Client: My target is an iron ABC transporter ATP-binding protein from Erysipelotrichaceae. Where does the nanobody sit on it?

Consultant: It covers a patch of loops and neighboring helices and strands, where hydrophobic side chains mix with polar and charged groups. All structures and binding effects discussed here are computed predictions rather than experimental measurements.

Client: The target sequence is: MHIQTHDLAIGYQDHTILDNISITPPAHEISVILGANGCGKSTLLKTFSRLLKPKSGIVTLDRQNIHSLPPKKLAQSLSLLPQSPLVPEGMRVYDLVAQGRYPYLKMMGTLSEKDHQMIQDALAMMHIEDLKDRYIHELSGGQRQRVWIALALAQDPEVLLLDEPTTYLDISYQIELLDALMTLNKQKKTTIIMILHDINLAARYSSYVYAIAHDSIYEGVPSELITPALMQEVYHLNCQVVEDPISHTPLIIPLGKYHQDLE

The starting nanobody is: EVQLVESGGGLVQPGGSLTLSCAASGFTYDYYTDAWYRQAPGKKRELVAGIMLGDLELYMDSVKGRFTISRDNAKNSVYLQMNSLRAEDTAVYYCARVVLDEKSGAQITHWGQGTLVTVSS

Modelled complex:
């Protein structure tokens, strides 16, 4: 399933952040969006998901304008985890994650054995099965983040959009999450588009990259796009780029006042 | 000024139906979560139904199959269709809208004043 933009302009209120955006993230692959804070990463992702109206242009899902799709049909095909999910108080973990299956229910229908298995698998993948009877408001920020990801996993969409999904997680759980997303992509061919802060993890876990700088979007495979010149343009960062000895992807080594690239 | 105004409450017999409406005004965000809560006499306010990211509908077990939440973004209105009403559904029903303050990144919940639903024979 292909999500595409056609002459898209994005922004808030009276300000256009980017325009003339016509991109086609590769289907069945993991794409990462890079850019400095405030450059429009989250705005672009929310516009992909219908959560934010475009200033102009359209977003399509398999050539259908996403604004013309019925809400239940869109929820079966596309799921977004925003950076700061808007969480209603008073829900228990299991009940919230189970709602990911409701787009598939017929009127008056009940959850099937397959639905319950998918809910359990999502809870287990995020290491929160022991929290299933807890209220969401009782959880830490990191625990709540995992619950929202589990909800998105239970929806089992063809396109999964994640806005900084590693926020609130310590490094070991960040790796477990990224491994889980890679497994999902490999097994179900889910198209994943996500925003990550860690450029080295982005290079390791993605096959395609979009980088936002000023009023431009650059795109390409990690090995071609992630260069010292791009890092200077996007982040104003002096760095070395070497080969990651494990993944054979670009590895950024930042340089600064006290740590230069010469011995 | 942002405002949420509920309407549609009233007296209804068990097994009856009622539609609650919530008119939102003054909101400038395109992204929000809407919810219905209720507070029975002597009880804490509890979530009934919500409509969240990607128009995902949420229902508490006690109302599943009987209540339906919907919203019409063009009219900036949220609805709760209540069918097969029971005495235990008697409560003041509140509309709530959760938004993100883009400057601070914090969630802000706005509440309506409530509308009374009484289910009695």
């Amino acid at each position: 399933m292909h999500i595409q933009t056609h002459d898209l302009a994005i922004g808030y209120q009276d300000h256009t952040i980017l325009d003339n955006i016509s991109i086609t993230p590769p289907a069945h692959e993991i794409s990462v969006i890079l850019g400095a804070n405030g450059c429009g990463k989250s705005t672009l992702l929310k516009t992909f998901s219908r959560l934010l109206k475009p200033k102009s242009g359209i977003v399509t899902l398999d050539r259908q304008n996403i604004h013309s799709l019925p809400p239940k049909k869109l929820a079966q095909s596309l799921s977004l985890l925003p950076q700061s999910p808007l969480v209603p108080e008073g829900m228990r973990v299991y009940d919230l994650v189970a709602q990911g299956r409701y787009p598939y229910l017929k009127m008056m229908g009940t959850l099937s054995e397959k639905d319950h298995q998918m809910i359990q698998d999502a809870l287990a993948m995020m290491h929160i099965e022991d929290l299933k009877d807890r209220y969401i408001h009782e959880l830490s920020g990191g625990q709540r983040q995992r619950v929202w990801i589990a909800l998105a996993l239970a929806q089992d969409p063809e396109v999964l959009l994640l806005d900084e999904p590693t926020t609130y997680l310590d490094i070991s759980y960040q790796i477990e999450l990224l491994d889980a997303l890679m497994t999902l992509n490999k097994q179900k061919k889910t198209t994943i588009i996500m925003i990550l802060h860690d450029i080295n993890l982005a290079a390791r876990y993605s096959s395609y990259v979009y980088a936002i700088a000023h009023d431009s979007i650059y795109e390409g495979v990690p090995s071609e796009l992630i260069t010292p010149a791009l890092m200077q343009e996007v982040y104003h960062l002096n760095c070395q780029v070497v080969e990651d000895p494990i993944s054979h992807t670009p590895l950024i080594i930042p340089l600064g006042k006290y740590h230069q690239d010469l011995e | 000024e942002v405002q949420l105004v509920e309407s549609g409450g009233g007296l209804v017999q068990p097994g009856g139906s009622l539609t609650l409406s919530c008119a939102a005004s003054g909101f400038t965000y395109d992204y929000y979560t809407d919810a219905w809560y209720r507070q029975a006499p002597g009880k804490k306010r509890e979530l009934v139904a919500g409509i969240m990211l990607g128009d995902l509908e949420l229902y508490m077990d006690s109302v599943k199959g009987r209540f339906t939440i919907s919203r019409d973004n063009a009219k900036n209105s949220v609805y709760l269709q209540m069918n097969s009403l029971r005495a235990e559904d008697t409560a003041v029903y509140y509309c709530a809208r959760v938004v993100l303050d883009e400057k601070s990144g914090a969630q802000i919940t706005h509440w309506g004043q409530g509308t009374l639903v009484t289910v009695s024979s």

What happens with the binder replacement Glu102→Tyr, numbering sequentially along each chain?

Consultant: Glu102, in CDR3, lies against target Tyr12 and forms a salt bridge with target Lys46. Predicted affinity is about the same, so the starting design remains the template, the best design so far, on which each step builds. Tyrosine finds no lasting partner, suggesting that the glutamate's contacts add little.

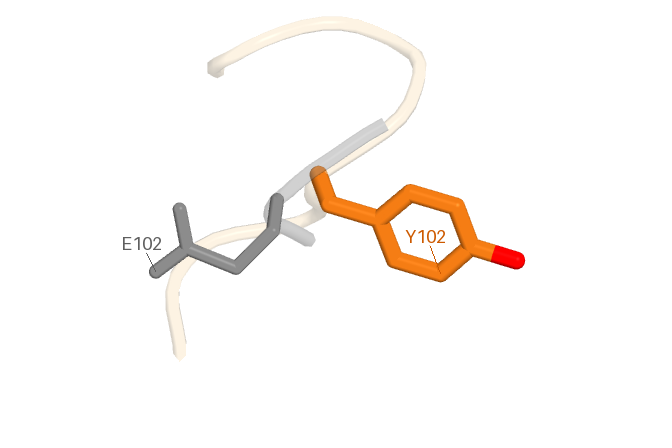
Glu102→Tyr, with the old side chain in gray overlaid on the new pose and the new one in orange; target residues, otherwise blue, are too distant to draw. Each close-up shows one of several predicted models, with close polar atoms joined by dashes; some don't hold up in repeat predictions, and the text doesn't count them.

Client: And Glu102→Asn?

Consultant: This replaces the same partner of target Tyr12 and Lys46. It is computed to be neutral, and the template stays. Asparagine also makes no steady contact; perhaps the salt bridge barely repays the cost of taking its charges out of water.

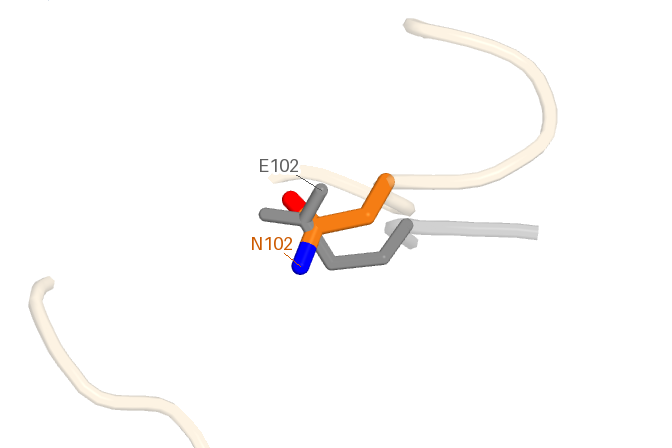
Glu102→Asn, with the old binder overlaid on the new pose and no target residue in range.

Client: What about Gly54→Asn in CDR2?

Consultant: Gly54 only grazes target Leu51. Predicted binding hardly changes, so the replacement is not kept. Asparagine brushes target Ser49, Leu78 and Leu80, apparently too lightly to matter.

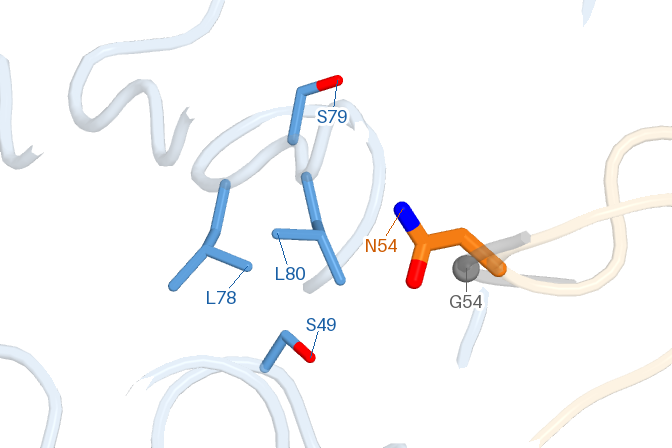
Gly54→Asn beside target Ser49, Leu78, Ser79 and Leu80.

Client: And Gly54→Leu?

Consultant: The starting point is again that faint contact with target Leu51. Predicted affinity increases, and this becomes the template. Leu54 rests against target Ser79, while binder Asp30 gains a salt bridge to target Lys46 and binder Leu100 meets target Ser84, although binder Met52 leaves target Pro88. A hydrophobic side chain probably fills this space better than glycine or polar asparagine.

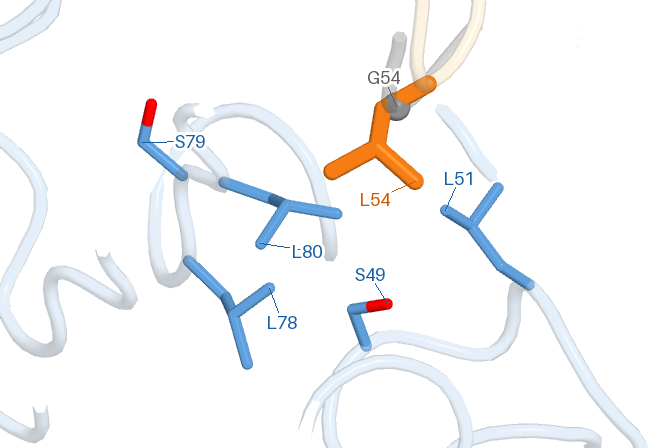
Gly54→Leu with target Ser49, Leu51, Leu78, Ser79 and Leu80.

Client: What does Leu53→Ile do next door?

Consultant: Leu53 sits against target Leu51, Leu80 and Pro82. The design is predicted to bind about equally well, and the template is unchanged. Isoleucine keeps those partners, so this hydrophobic patch seems to accept either shape, though binder Leu56 loses target Pro103.

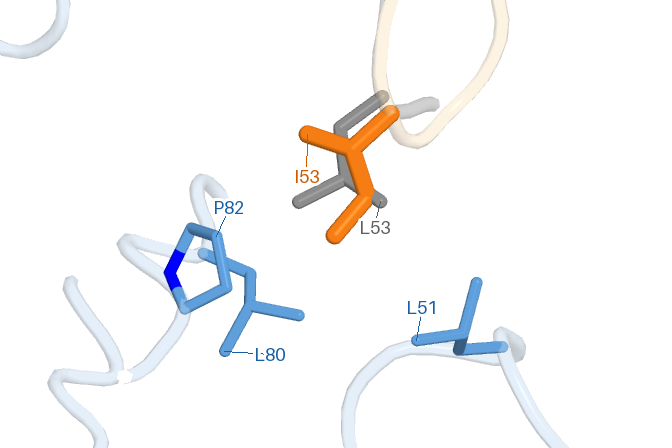
Leu53→Ile against target Leu51, Leu80 and Pro82.

Client: How about Lys103→Glu in CDR3?

Consultant: Lys103 has no persistent contact with the target. The replacement is predicted to destabilize the complex and is dropped. Glutamate has no partner either; binder Leu54 gains target Leu51, while binder Tyr31 loses its hydrogen bond to the target Ser84 backbone. The charge reversal may act indirectly, but local contacts do not explain it.

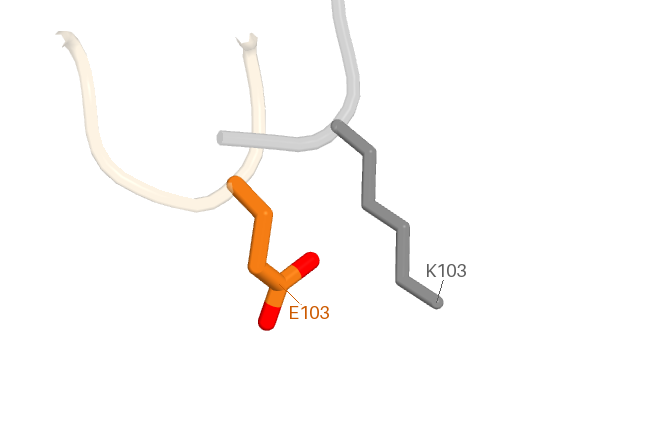
Lys103→Glu, with no target residue near enough to draw.

Client: What of Glu57→Trp?

Consultant: Glu57, in CDR2, skims target Gln99 and Tyr102. This step is computed to be unfavorable, so glutamate stays. Tryptophan leans on target Tyr102, but binder Tyr31 loses target Pro82. Accommodating the ring may disturb packing elsewhere.

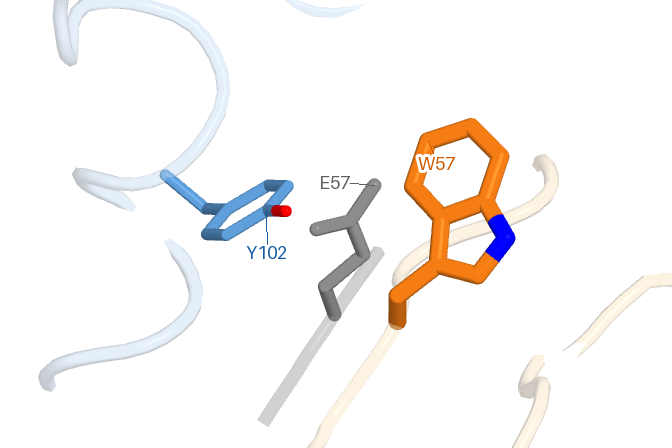
Glu57→Trp beside target Tyr102.

Client: And Asp55→Trp, in the same loop?

Consultant: Asp55 just reaches target Pro71. Predicted affinity decreases, and the template stands. Tryptophan contacts target Ala75, Pro103 and Gln155, and binder Leu54 gains target Arg50. However, binder Asp30, Tyr31 and Met52 lose their respective links to target Lys46, Ser84 and Leu96. The added bulk probably costs more than its packing returns.

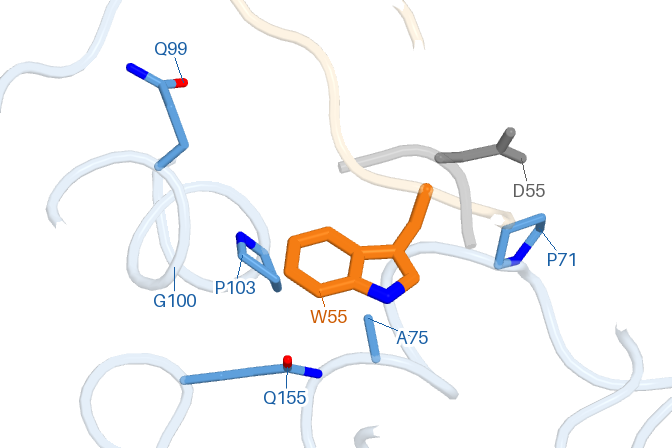
Asp55→Trp among target Pro71, Ala75, Gln99, Gly100, Pro103 and Gln155.

Client: What if Glu57→Ile, Tyr59→Ser and Leu100→Tyr come together?

Consultant: In CDR2, Glu57 lightly touches target Gln99 and Tyr102, and Tyr59 rests on that same tyrosine; in CDR3, Leu100 meets target Ser84. Predicted affinity holds level, and none is kept. Ile57 and Ser59 graze target Gln99, Tyr100 retains target Ser84, and binder Met52 regains target Pro88. Gains and losses may cancel.

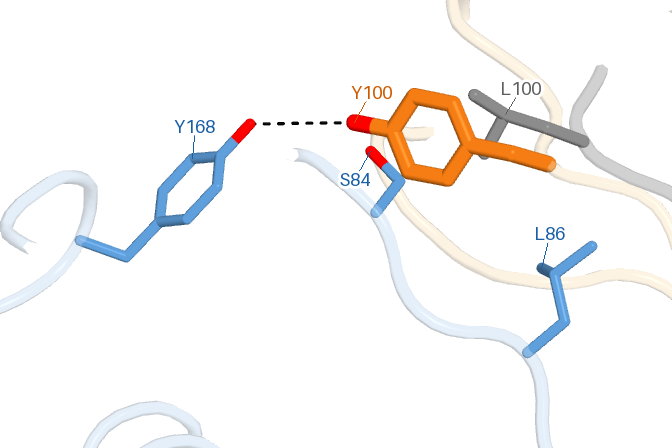
Leu100→Tyr with target Ser84, Leu86 and Tyr168.

Client: And Leu100→Arg, Lys103→Glu and Ile108→Val?

Consultant: Of these CDR3 residues, only Leu100 has a steady partner, target Ser84. The combination is computed to be neutral, leaving the template as it is. Arg100 hydrogen-bonds to the backbone of target Ser84 and Pro85 and lies along Ser84 and Leu86, while the other two stay unengaged. Arginine might offset Glu103, unfavorable alone, but no step isolates its effect.

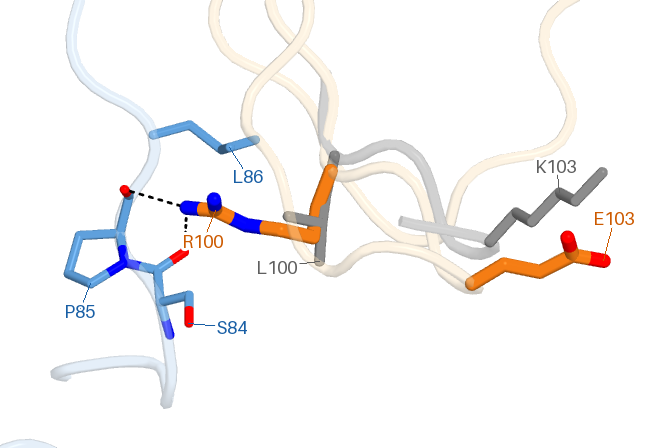
Leu100→Arg and Lys103→Glu with target Ser84, Pro85 and Leu86.

Client: How does Glu57→Phe fare?

Consultant: The glutamate sits at the fringe of target Gln99 and Tyr102. The variant is predicted to bind worse and is set aside. Phenylalanine only skims the same pair, and binder Met52 regains target Pro88, so the contacts offer no clear cause.

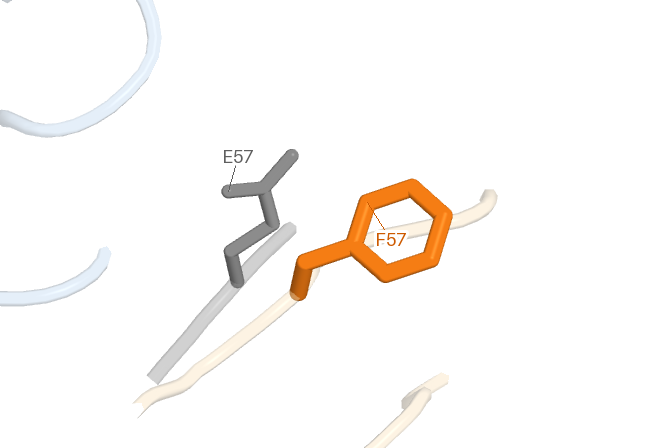
Glu57→Phe, with no target residue close enough to show.

Client: And Glu57→His?

Consultant: Glu57 starts with the same light contacts to target Gln99 and Tyr102. Predicted affinity decreases, so it stays. Histidine grazes only target Gln99, and binder Leu58 loses target Pro88. Every aromatic side chain tried here is unfavorable, perhaps through shape or lost charge, although isoleucine is tolerated within a combination.

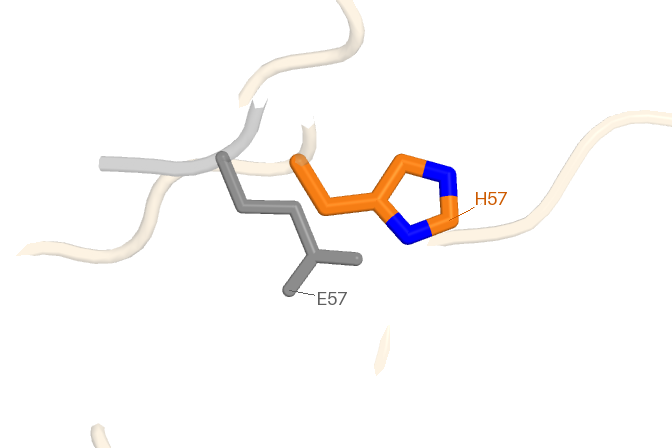
Glu57→His, with no target residue within drawing distance.

Client: What about Thr33→Val in CDR1?

Consultant: Thr33 hydrogen-bonds to the backbone of target Leu86 and contacts both Leu86 and Pro88. The replacement is predicted to stabilize the complex and joins the template. Valine keeps the packing without the bond. Binder Tyr31 moves its hydrogen bond from the backbone of target Ser84 to that of Leu86 and gains target Pro85. Binder Met52 trades target Leu96 for Pro88, and binder Asp30 loses its salt bridge. A methyl group in place of the hydroxyl probably suits these nonpolar neighbors.

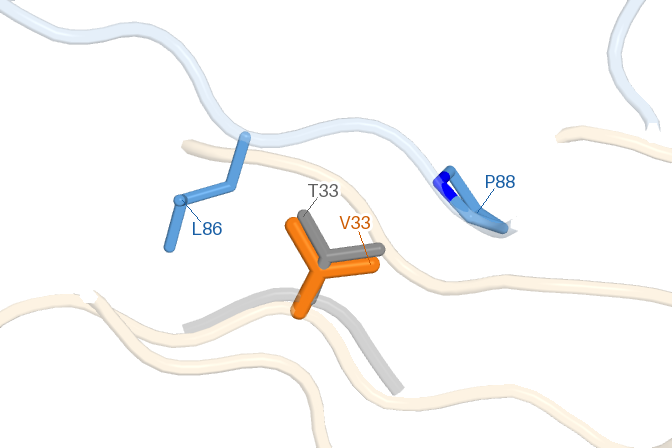
Thr33→Val against target Leu86 and Pro88.

Client: What follows from Leu53→Ile, Val98→Ile and Leu100→Pro?

Consultant: Leu53 touches target Leu51, Leu80 and Pro82. In CDR3, Val98 and Leu100 both meet target Leu86, and Leu100 also meets target Ser84. The set is computed to be favorable, and all three enter the template. Ile53 keeps only target Pro82, while Ile98 and Pro100 press against target Leu86. Binder Asp30 recovers its salt bridge to target Lys46 and hydrogen-bonds to target Tyr12. Binder Tyr31 returns its hydrogen bond to target Ser84 and leaves Pro85, and binder Met52 loses target Trp148.

Proline may stiffen CDR3, and Ile98 may fit more snugly. Leu53→Ile alone is neutral on an earlier template, but no single replacement can take the credit.

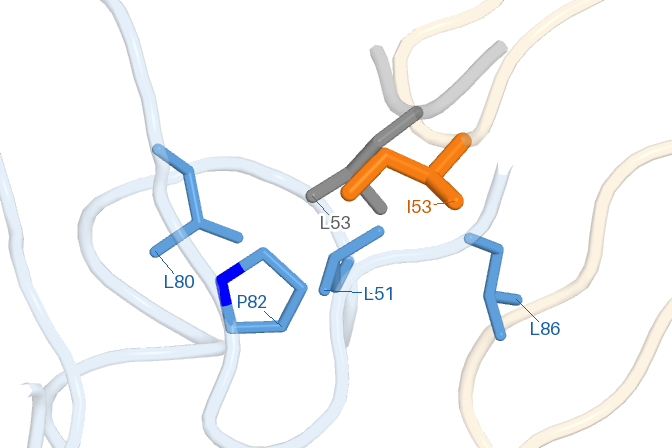
Leu53→Ile with target Leu51, Leu80, Pro82 and Leu86.

Client: And Tyr31→Leu, Leu56→Asn and Gln107→Met?

Consultant: Tyr31, in CDR1, contacts target Lys46, Leu51, Pro82 and Leu86 and bonds to the Ser84 backbone. Leu56, in CDR2, lies on target Ala75 and Pro103. Gln107, in CDR3, touches target Leu86 and bonds to the Val87 backbone. Predicted affinity decreases sharply, and the set is discarded.

The nanobody shifts: Leu31 now meets target Arg50, Leu51 and Pro71, Asn56 hydrogen-bonds with target Gln99 and Tyr102, and Met107 meets target Pro82 and Ser84. Binder Asp30 abandons target Tyr12 and Lys46 for His67. Leucine and methionine side chains cannot replace the lost bonds to the target backbone, which may unseat the pose, though the three effects cannot be separated.

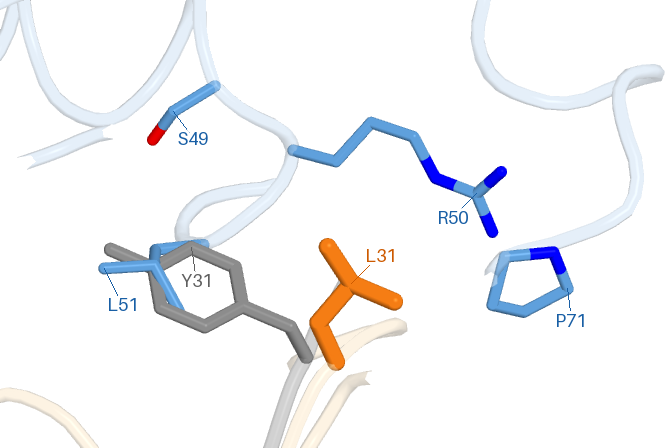
Tyr31→Leu, with the old binder overlaid on the new pose, near target Ser49, Arg50, Leu51 and Pro71.

Client: What does Met52→Tyr do?

Consultant: Met52, in CDR2, rests on target Pro88. This variant is predicted to bind far worse, so methionine stays. Tyrosine keeps that contact and adds target Gln99; binder Ile53 gains target Leu80, while binder Thr109 loses its packing against target Glu89. A rigid ring may fit poorly where a flexible chain adapts, though the contacts hardly explain so large a drop.

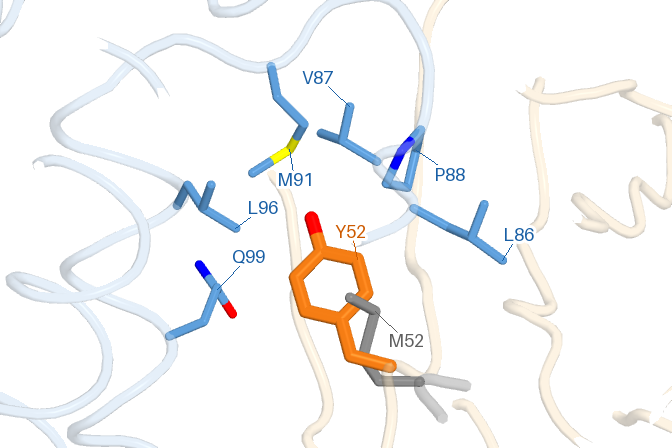
Met52→Tyr among target Leu86, Val87, Pro88, Met91, Leu96 and Gln99.

Client: How about Leu58→Ile?

Consultant: Leu58, also in CDR2, contacts target Met91 and Gln99. Predicted affinity is essentially unchanged, and the template is retained. Isoleucine meets target Gln99 and Tyr102, while binder Val33 loses target Pro88 and binder Leu56 loses target Ala75. The packing seems to rearrange without net benefit.

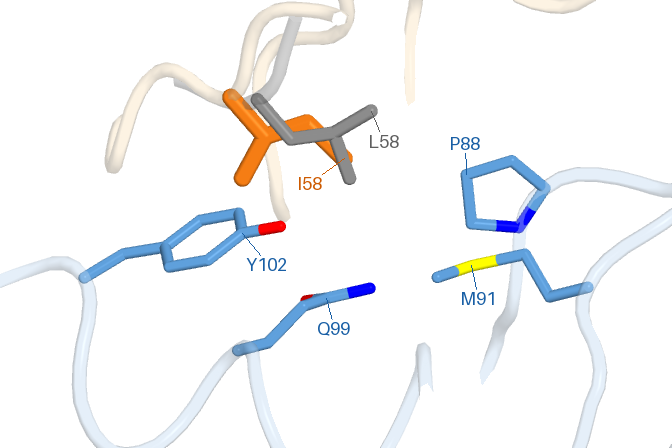
Leu58→Ile with target Pro88, Met91, Gln99 and Tyr102.

Client: Which design is best overall?

Consultant: The one carrying Thr33→Val, Leu53→Ile, Gly54→Leu, Val98→Ile and Leu100→Pro. It is predicted to bind far better than the start, with a confidently modelled interface.

Its sequence is: EVQLVESGGGLVQPGGSLTLSCAASGFTYDYYVDAWYRQAPGKKRELVAGIMILDLELYMDSVKGRFTISRDNAKNSVYLQMNSLRAEDTAVYYCARIVPDEKSGAQITHWGQGTLVTVSS

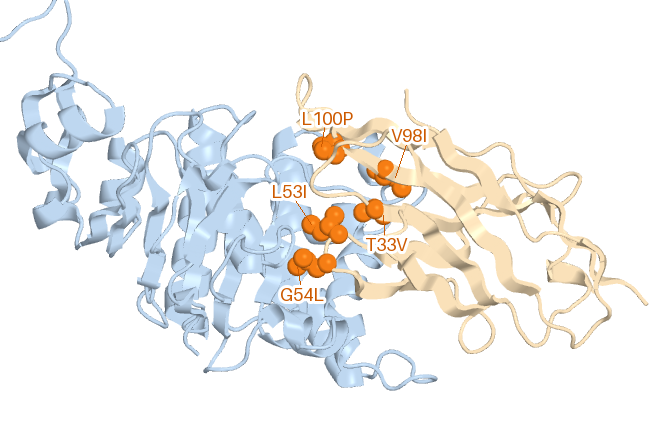
The whole final complex, with the target pale blue, the binder pale orange and side chains that differ from the start as orange spheres.

Client: So what does this target want from a binder?

Consultant: The predictions favor moderately sized hydrophobic side chains along the target loop from Pro82 to Met91. Binder Val33, Ile98 and Pro100 gather around target Leu86, flexible Met52 and framework Leu47 cover target Pro88, and leucine or isoleucine at binder position 53 meets target Pro82. Binder leucines 54, 56 and 58 extend the packing toward target Leu51, Pro103 and Gln99.

They also favor keeping hydrogen bonds to that loop's backbone, from binder Tyr31, framework Tyr37 and Gln107. Binder Asp30 supplies a negative charge for target Lys46, whereas the charge at binder position 102 appears dispensable.

They argue against tyrosine at binder position 52, tryptophan at 55, aromatic rings at 57, a lone charge reversal at 103, and replacing Tyr31, Leu56 and Gln107 together. Extra contacts from a bulky residue do not reliably raise predicted affinity here, so weigh them against what they displace.